# Designing a minibinder against a MazG-like domain

The target was the NTP pyrophosphohydrolase MazG-like domain-containing protein.

Target sequence: MNKLSNLCHTVAVEKGFWDKERNIGEALMLIVTELSEAMEAHRVQDHENFKEELADTFIRLFDLCGGLKIDIEEEIEKKANKNKARPYKHGKIC

Starting binder: DDDDKKFSKKEIIKIIEALIKAVSAFIEELEEDIKALEKKIKKSSDKKEKKKLRKIIEIYETGVEILEMMEDALEAILEIVKKKAKQ

The two are predicted to dock like this:
């Protein structure tokens, strides 16, 4: 069920309705809204909704990356490799 | 909503920077919550409480992973938008 829902959303987004440059600001504002909903879900301890809202935020953001032709997978891999080389602990005074 | 004011390049940069700050702060808040929950688990001898707290920790750990990927994506978008600035 959830996979089908995400797939349908991804397909609608891949149709390019959000990849125009003049729509970048609107796309960012929608991302702000979804992130705010995830923060509210966290605040009220609605942990299932927290995960759902955060996934929606992620999907909208990565749709924007696709519209801007950013190879986000490559960018994430670059950062993941840096973290492996030197992951810092939860920090402390060590 | 034709009333958008044609977000300028500078306005877009400010929105992205604000999002990065919000995501970063959210990650820190979740990490602090995870640490606090871990301490509660260590002090608890109640199996039901431990199981409940570990579920919440897993949810928060997943959220941190998602937020970290989002922070990376936002930084990539920011770099692209800024590259015309050339310094």
């Amino acid at each position: 069920m959830n996979k089908l829902s995400n797939l349908c959303h991804t397909v609608a987004v891949e149709k390019g309705f959000w990849d125009k440059e003049r729509n970048i600001g609107e796309a960012l504002m929608l991302i702000v809204t979804e992130l705010s909903e995830a923060m509210e879900a966290h605040r009220v301890q609605d942990h299932e909704n927290f995960k759902e809202e955060l996934a929606d935020t992620f999907i909208r953001l990565f749709d924007l990356c696709g519209g801007l032709k950013i190879d986000i997978e490559e960018e994430i891999e670059k950062k993941a490799n840096k973290n492996k080389a030197r992951p810092y602990k939860h920090g402390k005074i060590c | 909503d034709d009333d958008d004011k044609k977000f300028s390049k500078k306005e877009i940069i400010k929105i992205i920077e604000a999002l990065i700050k919000a995501v970063s702060a959210f990650i820190e808040e979740l990490e602090e919550d995870i640490k606090a929950l871990e301490k509660k688990i260590k002090k608890s001898s109640d199996k039901k409480e431990k199981k409940k707290l570990r579920k919440i920790i897993e949810i928060y750990e997943t959220g941190v992973e998602i937020l970290e990927m989002m922070e990376d994506a936002l930084e990539a978008i920011l770099e692209i938008v800024k590259k015309k600035a050339k310094q």

All structures and binding effects described here, however plausible, were computed and not measured.

## The ends and middle of the helical face

Step 1 swapped the binder's F to I at position 26, I to L at 56 and E to M at 75, which greatly weakened predicted binding. In the starting design, F26 on helix 1 had nestled among target L35, A38, M39, H42 and F50. On helix 2, I56 had touched target H47, and E75 had formed a salt bridge with target K79. The variant could not be placed reliably, so the loss of the aromatic ring was only one possible cause. The starting design remained the baseline.

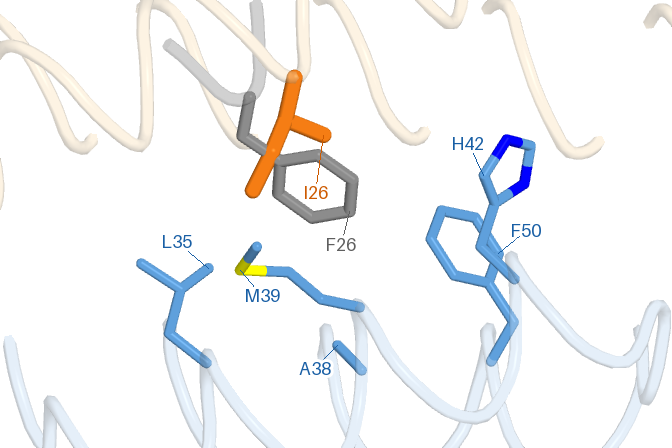
F to I at position 26, with the old side chain gray, the new one orange, and target L35, A38, M39, H42 and F50 blue. Throughout, dashed lines are the polar contacts of just the one model drawn; the text follows the consensus of the predictions, so the two can differ.

In step 2, E to F at position 29 with I to F at 80 was roughly neutral for predicted affinity. Binder F29 only grazed target H42, while F80 kept target I70 and also reached L68. The rings brought no clear benefit and were dropped.

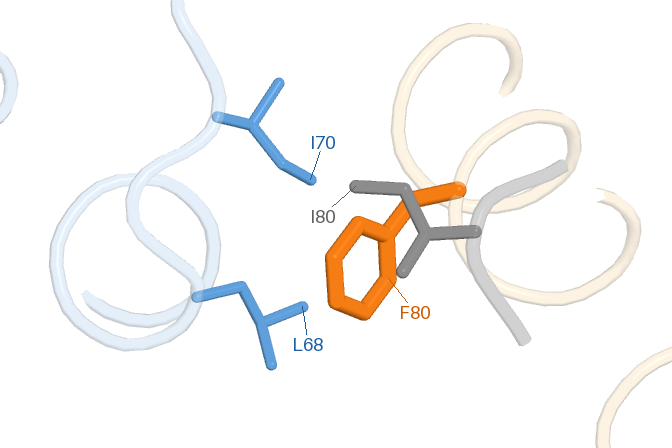
I to F at position 80, beside target L68 and I70.

Carrying I to N at position 12, L to F at 67 and M to L at 69, the step 3 binder formed a far weaker modelled interaction than the baseline. N12 added a hydrogen bond to the backbone of target G25, F67 reached target L35, and L69 reached target M1. However, binder F26, M70 and A73 lost target L35, F58 and F62, respectively. The bulkier F67 may have disturbed its neighbours' fit.

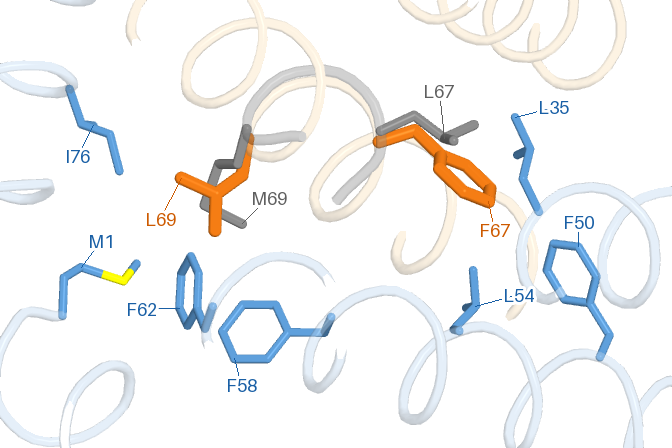
M to L at position 69 and L to F at 67, with target M1, L35, L54, F58 and I76.

Step 4 swapped I to T at position 16 and D to I at 72, which strengthened predicted binding. On helix 2, binder I72 gave up the aspartate's salt bridge to target K79 but lay against target E75, I76 and K79. Charged side chains have nonpolar stems, which may have suited isoleucine. On helix 1, T16 largely withdrew from target L28, which binder L19 now reached. Neither swap was tested alone, and both entered the baseline.

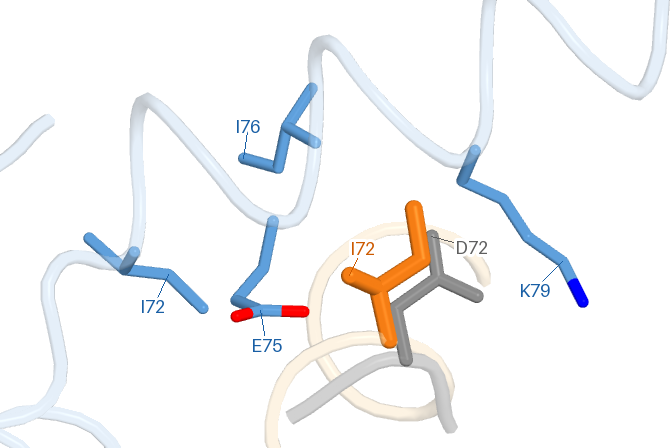
D to I at binder position 72, with target I72, E75, I76 and K79.

## Helix 1 and its surroundings

In step 5, E to D at position 31 with E to K at 61 was about neutral for computed affinity. Neither position contacted the target steadily before or after, which probably explained why even a charge reversal mattered little. The baseline stayed.

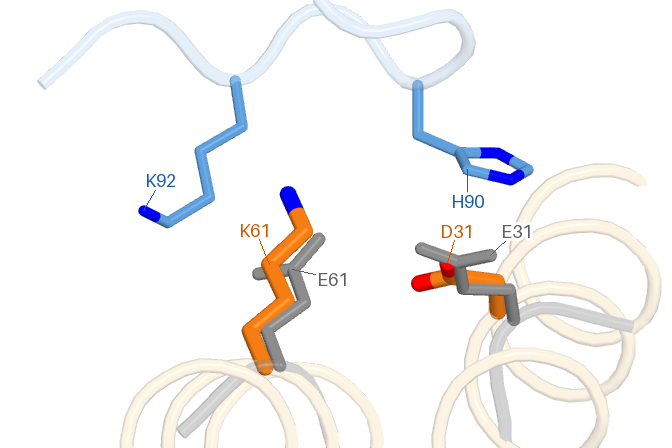
E to D at position 31 and E to K at 61, with target H90 and K92.

With I to S at position 12, A to R at 22 and V to W at 23, the step 6 binder was predicted to bind more weakly than the baseline. S12 traded nonpolar contact with target I24 and G25 for a hydrogen bond to the G25 backbone. Positions 22 and 23 had only brushed target L35; now R22 reached target L35, M39 and S36, and W23 met target I31, L35 and T57. Yet binder L19 lost target I31, and F26 lost target A38, suggesting that the new contacts came at the expense of established ones.

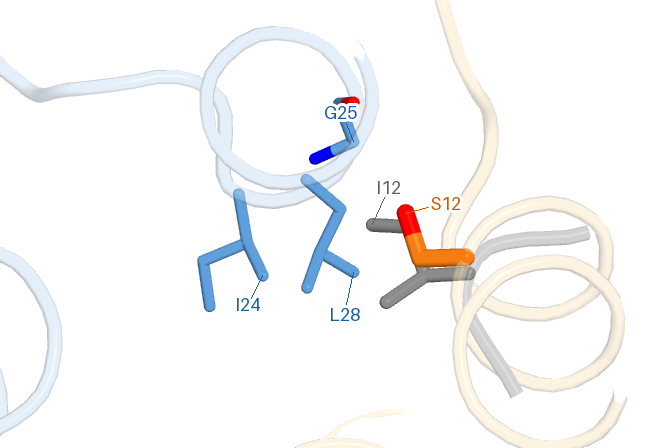
I to S at position 12, with target I24, G25 and L28.

Step 7 swapped F to Y at position 7, I to V at 15 and E to Q at 68, leaving predicted binding essentially unchanged. In the binder's loop, Y7 kept target G25 and M29 and added E26. V15 still met target L28 and M29, and position 68 stayed clear of the target. These conservative swaps were not kept.

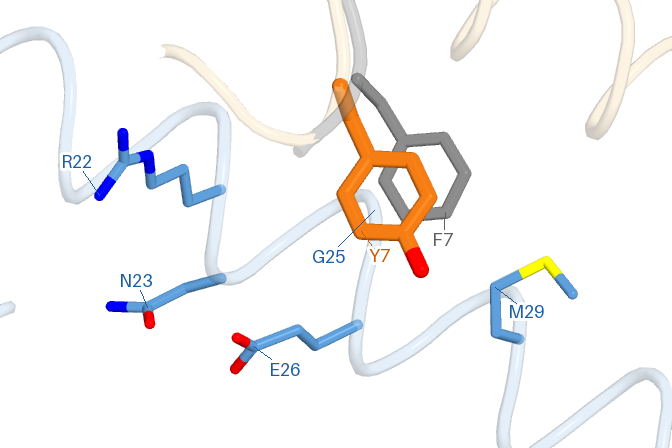
F to Y at position 7, near target G25, E26 and M29.

## The hydrophobic strip along both helices

In step 8, L to R at position 30, E to D at 61 and I to V at 77 sharply reduced predicted affinity. Binder R30 hydrogen-bonded to target H42 but lost the leucine's contact with target F50, and binder Y60 lost its hydrogen bond to target H47. The shorter V77 held target L64 and L68 but released C65 and I70. Position 61 made no lasting contact, so thinner packing at the two ends seemed the likelier cause.

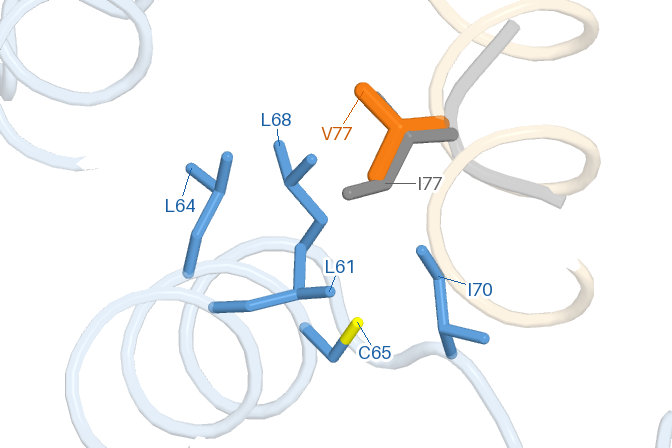
I to V at position 77, with target L64, C65, L68 and I70.

Carrying L to G at position 19 and L to Y at 67, the step 9 binder had a weaker computed interaction than the baseline. L19 had covered target L28, I31 and V32, and glycine, which has no side chain and tends to destabilize helices, lost them all. Y67 added target L35, while binder M70 shifted from target T57 and F58 toward I31 and L35. Either the gap or the rearrangement could have been responsible.

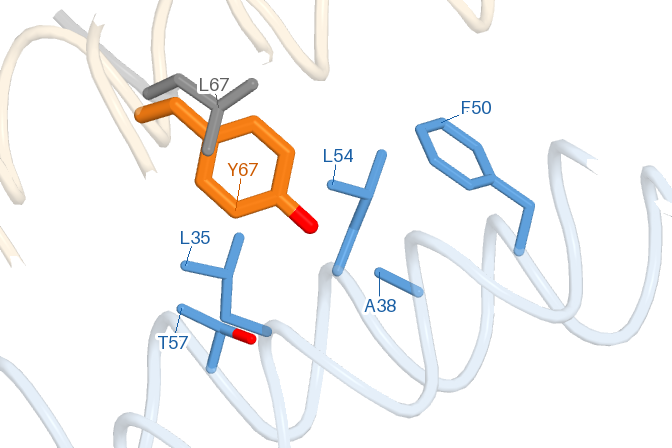
L to Y at position 67, with target L35, L54 and T57.

Step 10 swapped A to Q at position 22, I to T at 66 and L to R at 74, and predicted binding fell steeply. Q22 gained a hydrogen bond to target S36, but T66 lost target L54 and kept only F58. R74 still lay against target L61, placing a charge beside a leucine. Polar groups probably suited this oily stretch poorly.

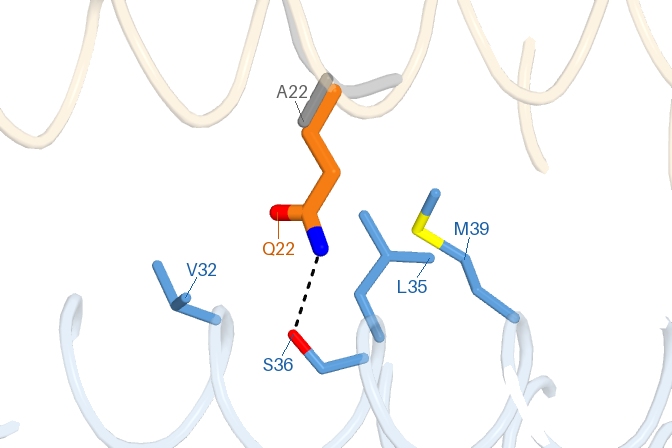
A to Q at position 22, with target V32, L35, S36 and M39.

In step 11, K to Q at position 6 with Y to W at 60 was near neutral for modelled affinity. Binder W60 stayed against target H42 and H47, but lost target F50 and the tyrosine's hydrogen bond to H47, so that bond appeared dispensable. Position 6 skimmed target N23 either way. The baseline stood.

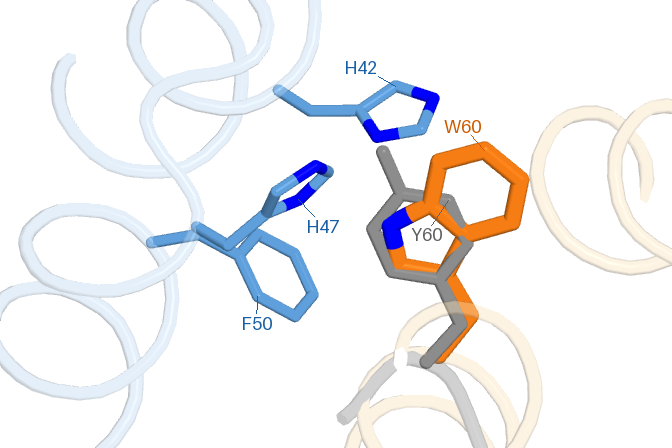
Y to W at position 60, with target H42, H47 and F50.

## Helix 2 and the N-terminal region

With K to Y at position 5, E to L at 61 and L to I at 74, the step 12 binder about matched the baseline in predicted binding. The backbone of Y5 hydrogen-bonded to target N23, and binder L61 stayed off the interface. I74 preserved leucine's nonpolar contact with target L61. None was carried forward.

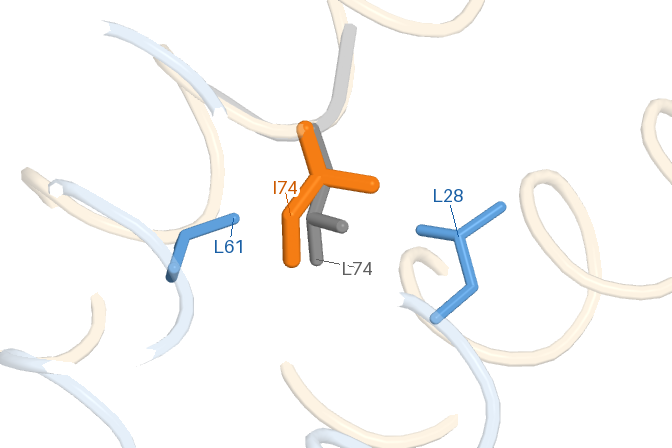
L to I at position 74, with target L28 and L61.

Step 13 swapped K to L at position 9, I to M at 66 and E to R at 79, which strengthened predicted binding. The longer, flexible M66 kept target L54 and F58 and added A55, while binder M70 gained target L54. Binder E79 had sat near the like-charged target E75, and R79 made a salt bridge there instead. Position 9 had no stable contact. Better packing and charge pairing may both have helped, and all three swaps joined the baseline.

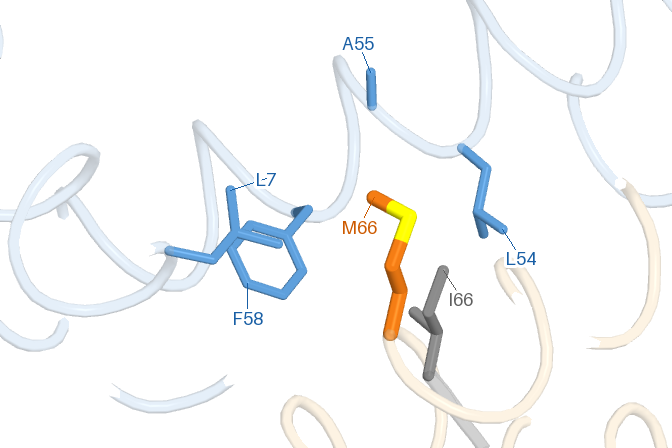
I to M at position 66, with target L54, A55 and F58.

In step 14, D to N at position 2, K to G at 5 and I to Y at 80 were together about neutral for predicted affinity. Position 2 remained unengaged, G5 lost a backbone hydrogen bond to target N23, and Y80 exchanged target I70 for L68. These edge contacts seemed to matter little, and the baseline was kept.

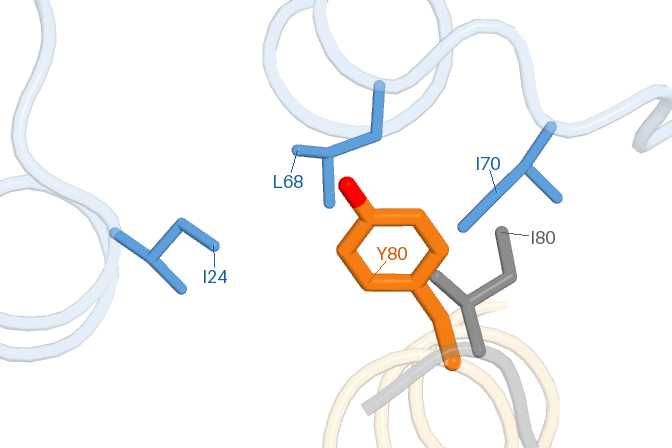
I to Y at position 80, with target I24, L68 and I70.

Carrying D to N at position 4, K to R at 6 and L to R at 19, the step 15 binder formed a weaker predicted interaction than the baseline. Position 4 made no steady contact, and R6 gained a salt bridge to target E26. R19 kept target V32 but lost L28 and I31. As with glycine, removing leucine from this nonpolar patch was the likely cost.

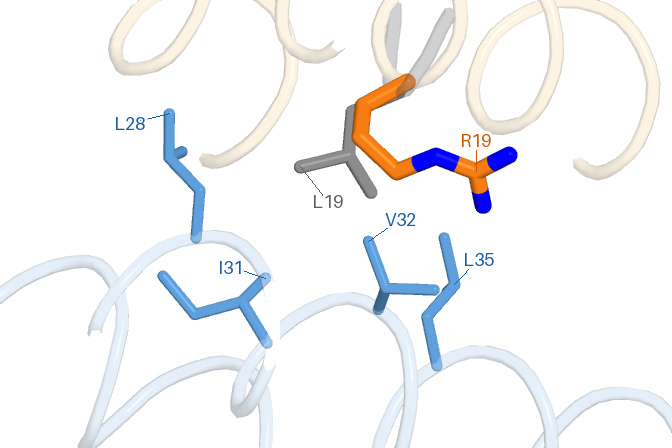
L to R at position 19, with target L28, I31, V32 and L35.

Step 16 swapped D to N at position 4 and I to Y at 80, leaving computed binding about the same. N4 stayed off the target, and Y80 again moved from target I70 to L68. Neither was kept.

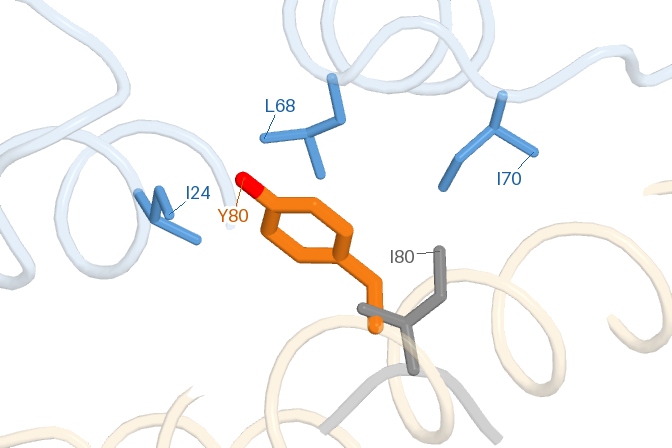
I to Y at position 80, near target I24, L68 and I70.

## The whole interface

The best design came from step 13 and was predicted to bind better than the start. It carried K to L at position 9, I to T at 16, I to M at 66, D to I at 72 and E to R at 79.

Final binder: DDDDKKFSLKEIIKITEALIKAVSAFIEELEEDIKALEKKIKKSSDKKEKKKLRKIIEIYETGVEMLEMMEIALEAILRIVKKKAKQ

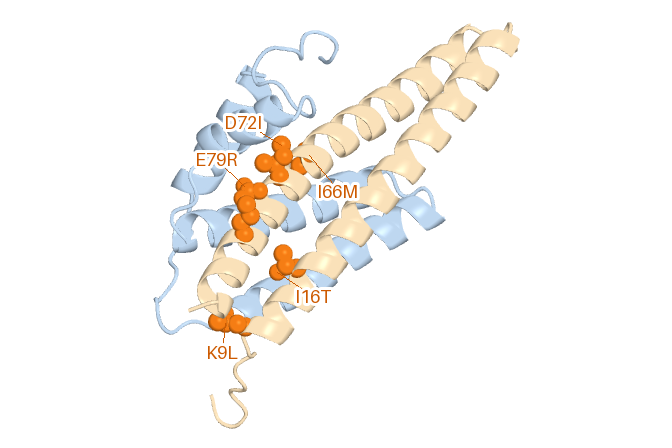
The final complex, with the target pale blue, the binder pale orange and side chains that differ from the start as orange spheres.

The predictions favored a continuous nonpolar face, although swaps always came in groups and each residue's role was inferred. On binder helix 1, this meant an aliphatic L19 against target L28, I31 and V32, an aromatic F26 between target L35 and F50, and nonpolar residues at 12 and 30. On helix 2, it meant an aromatic at 60 near target H42 and H47, methionines at 66 and 70 over target L54 and F58, and leucine or isoleucine at 74 and 77 along target L61 to L68. At the rim, the favored design set a nonpolar residue at 72 against target I76 and a positive charge at 79 opposite target E75.

Binder positions 5, 61 and 80 tolerated variety. The predictions disfavored designs that shrank the central side chains or made them polar, and those that added bulk at 22, 23 or 67, even when new hydrogen bonds or salt bridges appeared.